Researcher: The target is a family 2 glycosyltransferase from Lentilactobacillus hilgardii, possibly one domain of it. The site spans a strand and neighbouring helices and loops.

Target sequence: MATHAPLVTISIPAYNLGSYLEKTLNSVFKQTYQNFEILLVDDASTDHTAEVIAKFAEQDDRIKPHFFKEHEGVSKARNYAIDNARGGI

Starting minibinder, 89 residues: MKELREFLRNVLKAFLEMLEELLANLSDDDDSITALFDMRQDPDGDLFIFASPYKKSSSSSSSSSIEAIREELEENIAELKRAIEELEQ

Predicted structure:
């Protein structure tokens, strides 16, 4: 019988929100619920967003980083996150 | 179940705090802030939270452009507050 908690996938396509993103991620990691993953898709940010994402991914395997090579826009970053939130193929 | 609801509530509160900070720091230099929020449950019971806070600045922003950005951000904040309130029940 499987009674374990459902997986919560938090998908965050981000562009130029490094300072805000770091604060938000710190708040999530304070929680006691453990069955989650965070997909962080950097849309080729020009600030330190990519560095924040890389730092958190280094600290926790539940962080799944992806870095676009060039700015694609929120719709494509969101679609990437959706496609990969279900574990991809 | 109570642990999952508390986690979701706190994640949404972290995003709410980010959006409120973006609104408070909104300036004439900003030309686009997208704060897309979507939460859905998979038929298998897994949960997906999509949050796309995008911040972009432009030196050519007009006052009507800033007003549209502010209104969109305020609508997303209101929607997020309603979702948090629903989880507190």
């Amino acid at each position: 019988m499987a009674t374990h908690a459902p997986l919560v996938t938090i998908s965050i396509p981000a562009y130029n929100l490094g300072s805000y993103l770091e604060k938000t991620l710190n708040s999530v990691f304070k929680q006691t619920y453990q069955n989650f993953e965070i997909l962080l898709v950097d849309d080729a940010s020009t600030d330190h967003t990519a560095e924040v994402i890389a730092k958190f991914a280094e600290q926790d395997d539940r962080i799944k980083p992806h870095f676009f090579k060039e700015h694609e826009g929120v719709s494509k970053a969101r679609n990437y996150a959706i496609d990969n939130a279900r574990g991809g193929i | 179940m109570k642990e999952l609801r508390e986690f979701l509530r706190n994640v949404l509160k972290a995003f709410l705090e980010m959006l409120e900070e973006l609104l408070a720091n909104l300036s004439d230099d900003d030309d686009s802030i997208t704060a897309l929020f979507d939460m859905r449950q998979d038929p298998d019971g897994d949960l997906f939270i999509f949050a796309s806070p995008y911040k972009k600045s432009s030196s050519s922003s007009s006052s009507s452009s800033i007003e549209a950005i502010r209104e969109e951000l305020e609508e997303n904040i209101a929607e997020l507050k309603r979702a948090i309130e629903e989880l507190e029940q």

Modeller: All structures and binding effects here come from computation, not measurement. The binder's second strand pairs with the target backbone between L7 and Y15, while its first helix covers target V8, I10, Y20 and Y33. Each mutant is compared with the working design, the best so far, and only improvements carry forward.

Researcher: Binder L47, in the second strand, touches target V8 and pairs with L7 and T9. Is L47→F a binding gain, a loss or neutral?

Modeller: A predicted gain, so it is kept. Phenylalanine has the same partners; its ring may fill the space better.

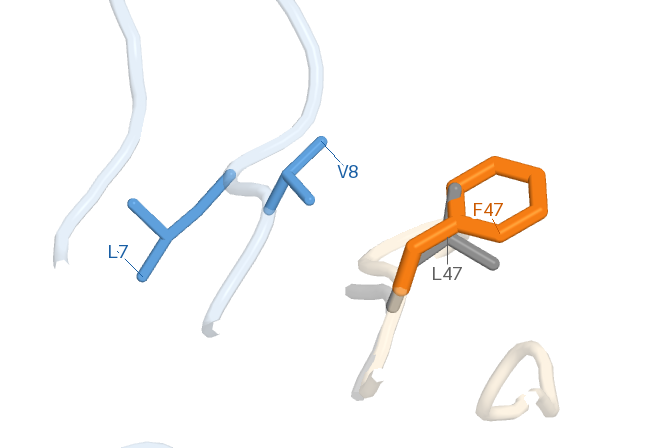
L47→F beside target L7 and V8, with the old side chain gray, the new orange and target residues blue. The close-ups each come from a single predicted structure, whose polar contacts are dashed; the text counts only contacts that most of the models share.

Researcher: Helix residue A24 and loop residue D28 make no steady target contact. Should A24→K/D28→E enhance or reduce affinity?

Modeller: It is expected to do neither. Both new side chains also stay off the target.

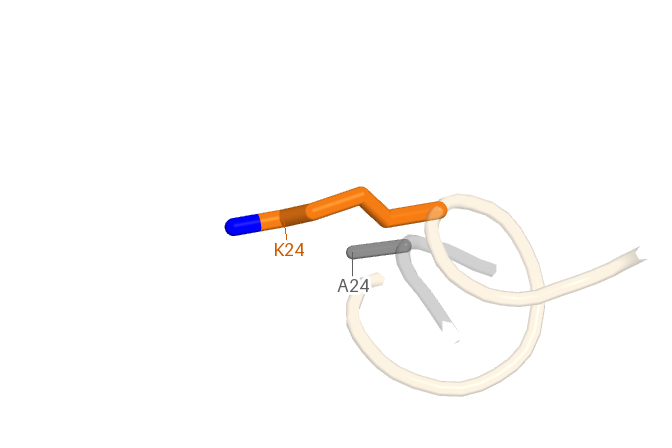
A24→K, with no target residue close enough to draw.

Researcher: Binder N10, in the first helix, hydrogen-bonds to target Q31. Hypothetically, would N10→S make binding worse or better?

Modeller: Neither, as modelled. Serine preserves that bond, which probably suffices.

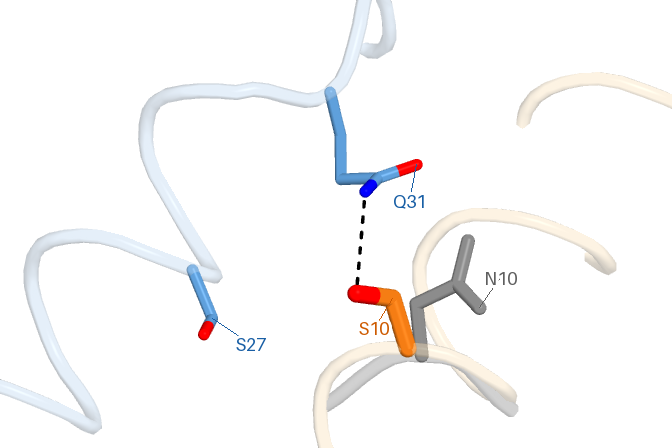
N10→S near target S27 and Q31.

Researcher: Binder M1 touches target A5; strand residue P53 touches target I12, A14 and L17 and pairs with Y15. Is M1→S/P53→A a stronger or weaker candidate?

Modeller: Stronger, the predictions suggest, and both carry forward. Serine has no steady contact and alanine touches only target L17. Removing proline may relax the strand, though neither replacement is isolated.

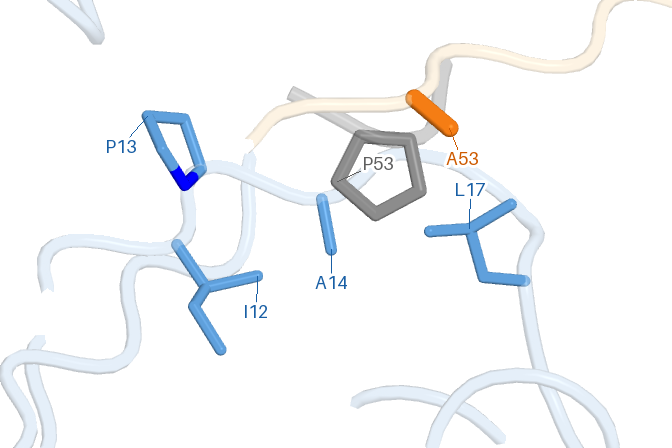
P53→A near target I12, P13, A14 and L17.

Researcher: Binder L4, in the first helix, rests against target P6 and Y33. Is L4→A a gain, a loss or neutral?

Modeller: Neutral, by prediction. Alanine reaches both, so leucine's bulk seems dispensable.

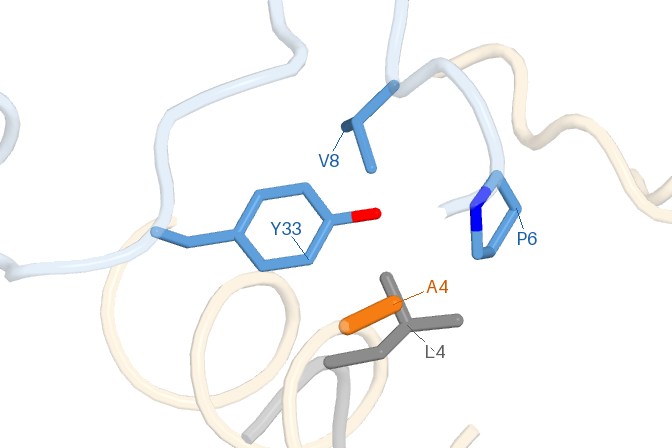
L4→A near target P6, V8 and Y33.

Researcher: That leucine stays, then, and binder L22 meets target Y20 farther along the helix. Is L4→Y/L22→V affinity-enhancing or affinity-reducing?

Modeller: Expected to be sharply reducing. Both positions retain their partners, but binder M18 loses target L17 and T24. The helix may shift, through either replacement.

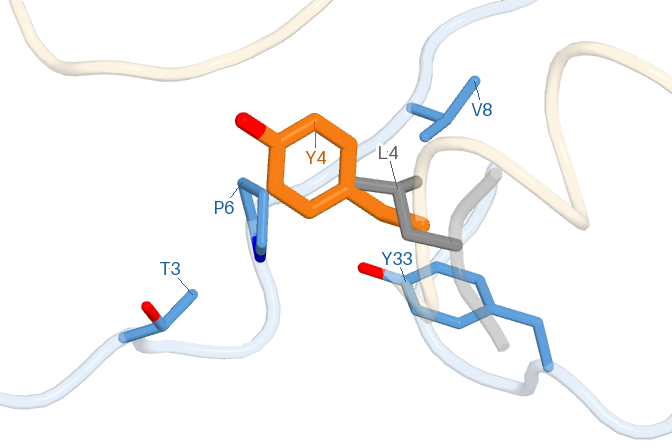
L4→Y near target T3, P6, V8 and Y33.

Researcher: Binder E21 forms a salt bridge with target K23; binder Y54 nestles among target P13, Y15 and V74, hydrogen-bonding to D43. Would E21→F/Y54→F bind worse or better?

Modeller: Worse, as computed. The rings retain much of the packing, but both polar links vanish, probably the cost of removing a carboxylate and a hydroxyl.

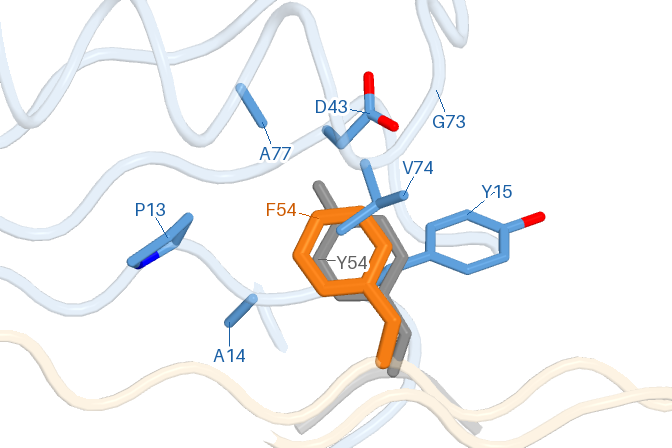
Y54→F among target P13, Y15, D43, V74 and A77.

Researcher: Binder A53 touches target L17. Does A53→L make a stronger or weaker candidate?

Modeller: Neither; it is predicted to be equivalent. Leucine meets target I12 and pairs with P13 and Y15 through its backbone, but lost packing elsewhere may offset that.

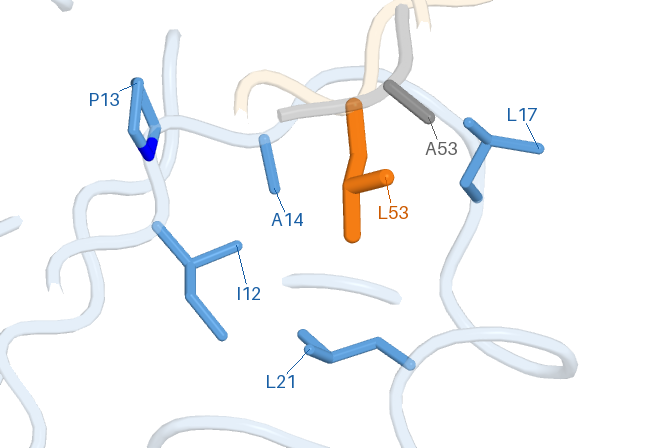
A53→L near target I12, P13 and L17.

Researcher: Binder I49 and A51 pair with the target strand at T9 and S11, while binder F50 touches target P13 and R78. How would you label I49→H/F50→S/A51→I: gain, loss or neutral?

Modeller: A large predicted loss. Histidine and serine make no steady contact, and isoleucine only grazes target S11. Together they apparently undo the central strand pairing.

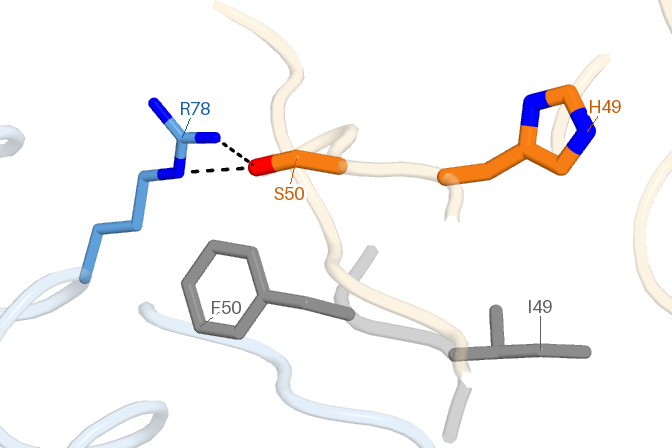
I49→H/F50→S near target R78, with the old binder overlaid on the new pose.

Researcher: Binder F48 lies against target T9, S11 and A85. Should F48→M raise or lower affinity?

Modeller: Neither is expected. Methionine retains only target A85, suggesting the ring is not essential.

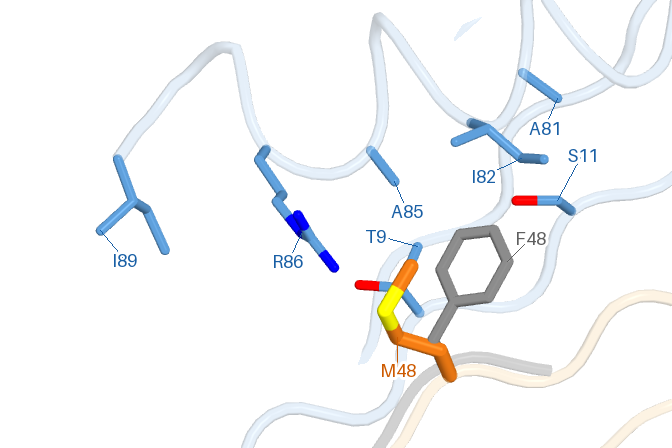
F48→M near target T9, S11 and A85.

Researcher: Binder D29 sits in a loop without lasting target contact. Would D29→K worsen or improve binding?

Modeller: Neither, in the predictions. Lysine finds no partner either, presumably why reversing the charge is tolerated.

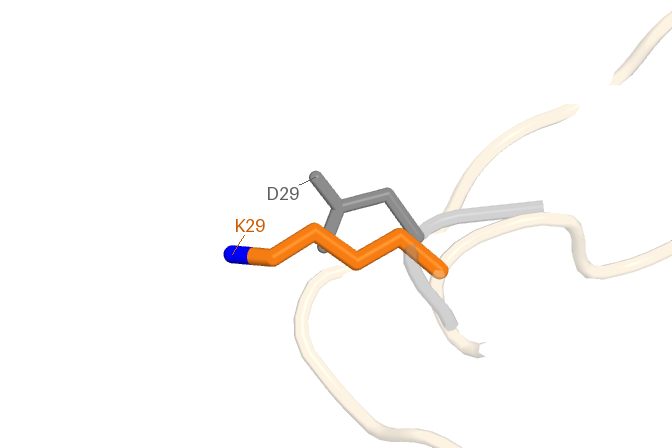
D29→K, with no target residue within drawing range.

Researcher: In the binder's first strand, L36 brushes target V74 and D38 has no steady partner. Is L36→K/D38→Y stronger or weaker?

Modeller: It seems equivalent, as modelled. Neither new residue engages the target, so little appears to be given up.

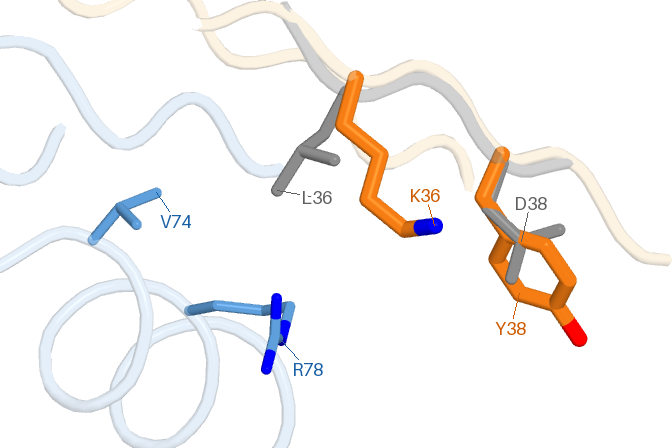
L36→K/D38→Y near target V74 and R78.

Researcher: Binder F50 contacts target P13 and R78; binder K55 pairs with target Y15 and touches Y20. Gain, loss or neutral for F50→E/K55→R?

Modeller: A computed gain, and both join the working design. Glutamate forms a salt bridge with target R78, while arginine keeps the pairing and adds hydrogen bonds to target N16. Either polar match could be responsible.

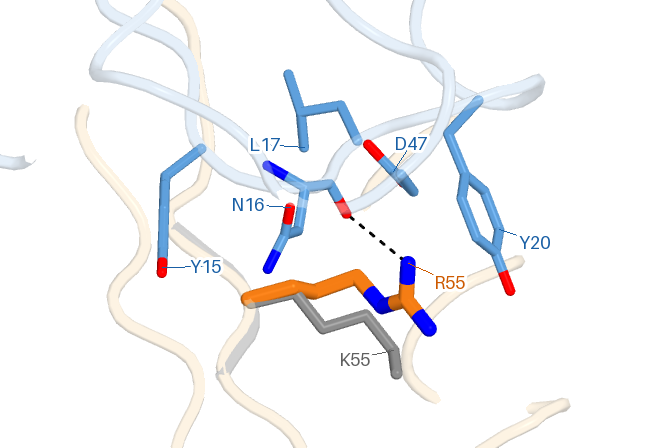
K55→R near target Y15, N16, L17 and Y20.

Researcher: Binder L22 touches target Y20, binder F48 covers target T9 and S11, and binder S52 hydrogen-bonds to target P13's backbone. Is L22→F/F48→Y/S52→A enhancing or reducing?

Modeller: Expected to be neither. Phenylalanine still meets target Y20, and tyrosine gains a hydrogen bond to target S11 while alanine gives up serine's. The effects may cancel.

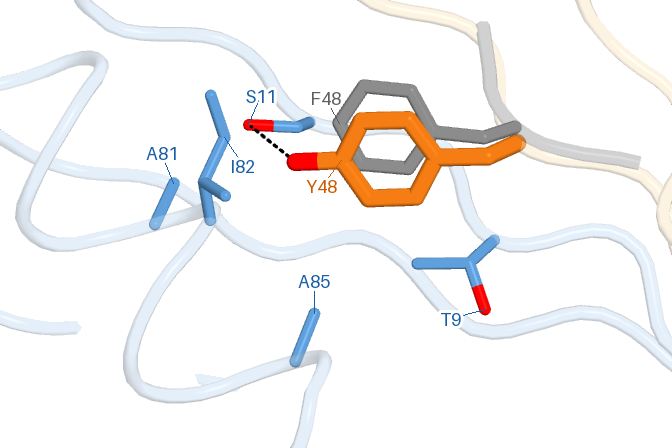
F48→Y near target T9, S11, I82 and A85.

Researcher: Binder L4 touches target P6 and Y33, binder D46 hydrogen-bonds to target L7, and binder I49 pairs with target T9 and S11. Would L4→A/D46→S/I49→L bind worse or better?

Modeller: Better, by prediction, and all three are kept. Their contacts persist except that bond to target L7, and binder S1 now hydrogen-bonds to target H4. The helix may settle better, but L4→A alone is neutral earlier, so the cause is unclear.

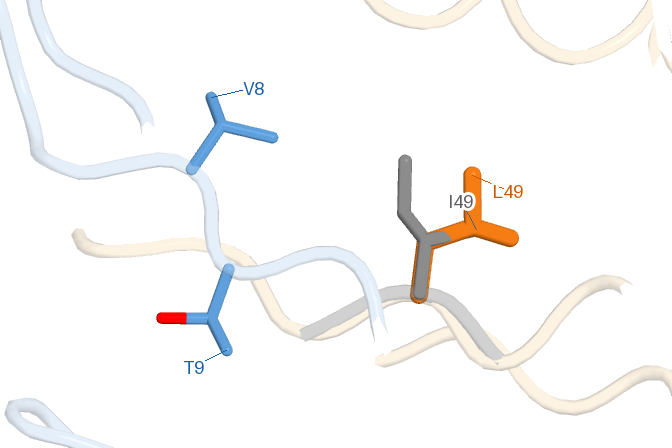
I49→L beside target V8 and T9.

Researcher: Binder F7 sits among target V8, I10, V28, Q31, Y33 and F36. Binder S46 touches target L7, and binder S52 bonds to target P13. Is F7→L/S46→F/S52→W a stronger or weaker candidate?

Modeller: Far weaker, the predictions suggest. Leucine misses target I10 and V28, phenylalanine adds target R86, and tryptophan reaches target V74 and R78 but loses the hydrogen bond. An underfilled hydrophobic patch or a crowded strand could explain it.

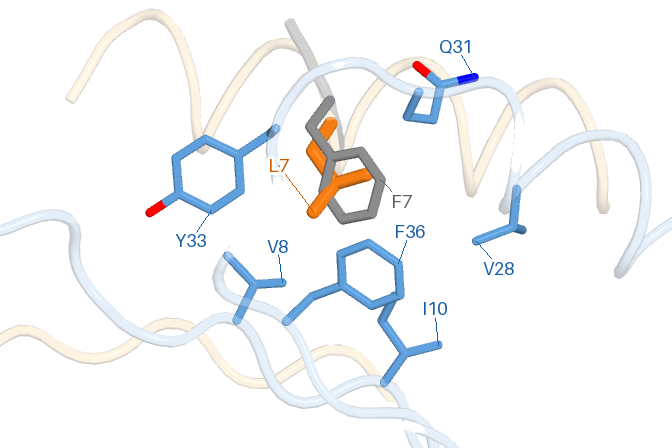
F7→L among target V8, I10, V28, Q31, Y33 and F36.

Researcher: Binder A4 meets target P6 and Y33, binder A14 skims target T24 and S27, and binder L36 now touches target P13 and V74. Is A4→V/A14→V/L36→S a gain, a loss or neutral?

Modeller: A predicted loss. The valines contact the alanines' partners, and serine trades packing for a hydrogen bond to target R78. Binder V11 and M18 lose target V28 and T24 respectively, so added bulk may also lift the helix.

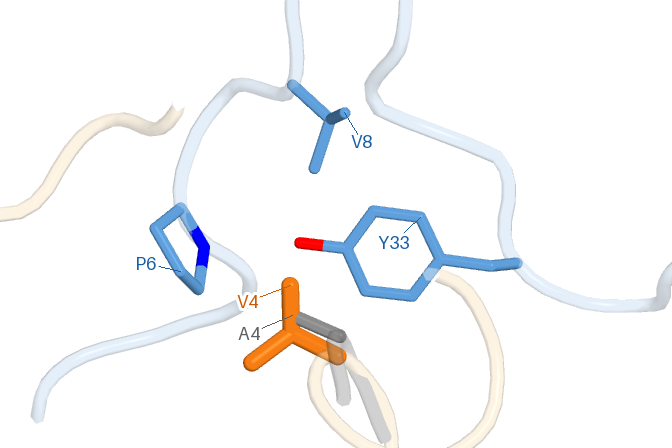
A4→V near target P6, V8 and Y33.

Researcher: Binder E50 bridges to target R78, and binder Y54 fills its pocket beside target D43. Should E50→F/Y54→K enhance or reduce affinity?

Modeller: It is expected to reduce it. Phenylalanine spreads over target V74, A77 and A81 but forfeits the salt bridge. Lysine hydrogen-bonds to target H71 yet abandons D43 and most of the pocket. The new contacts apparently cannot compensate.

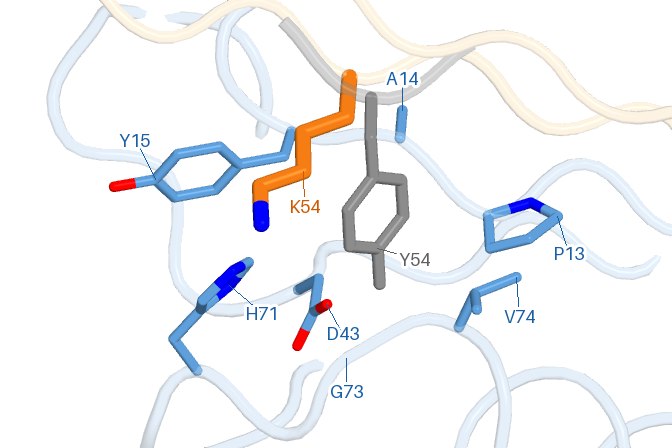
Y54→K among target P13, Y15, D43, H71 and V74.

Researcher: Binder S1 hydrogen-bonds to target H4's backbone, and binder M18 spans target L17, Y20 and T24. Would S1→T/M18→V make binding worse or better?

Modeller: Worse, as modelled. Threonine keeps its packing without the bond, and valine reaches only target Y20, which loses its hydrogen bond from binder N25. Valine may be too short, though either replacement could contribute.

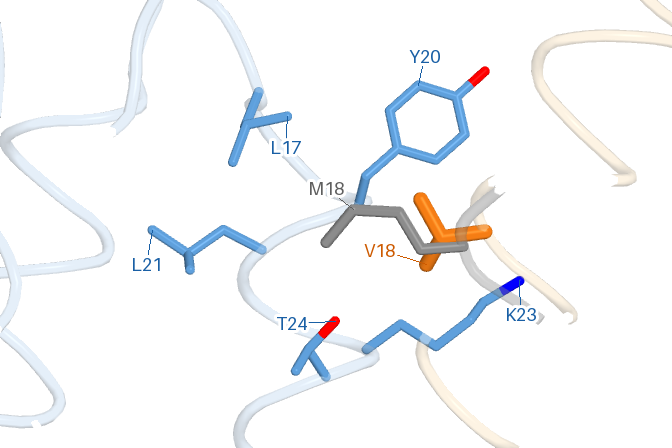
M18→V near target L17, Y20 and T24.

Researcher: Which design is best overall?

Modeller: The one carrying M1→S/L4→A/D46→S/L47→F/I49→L/F50→E/P53→A/K55→R. It is predicted to bind far better than the start, with a confidently modelled interface.

Final sequence: SKEAREFLRNVLKAFLEMLEELLANLSDDDDSITALFDMRQDPDGSFFLEASAYRKSSSSSSSSSIEAIREELEENIAELKRAIEELEQ

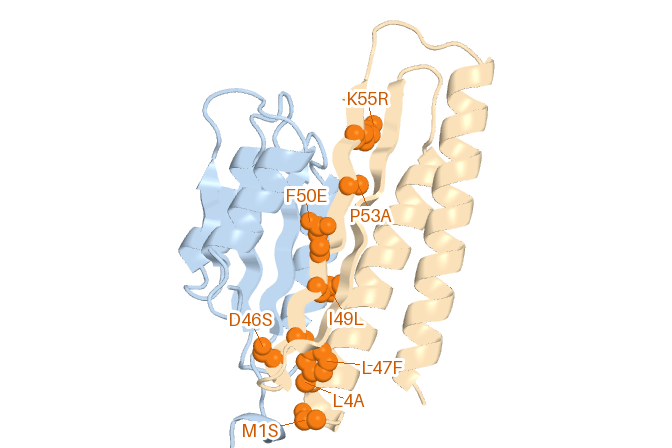
The final complex, with the target pale blue, the binder pale orange and side chains differing from the start as orange spheres.

Researcher: What does this target want from a binder?

Modeller: The predictions favor a strand whose backbone pairs with the target at binder positions 47, 49, 51 and 55. Along it, they favor phenylalanine at 47, glutamate at 50 facing target R78, alanine or leucine at 53, tyrosine at 54 reaching target D43, and arginine at 55 beside target N16. On the helix, they favor an aromatic ring at 7, a long hydrophobic side chain at 18 and an acid at 21 facing target K23; alanine suffices at 4.

They disfavor disrupting the central pairing, shortening binder F7 or M18, and giving up the polar links to target K23, D43 and R78. Apart from phenylalanine at 47, the gains and losses come from combined replacements, so each position's share remains an inference.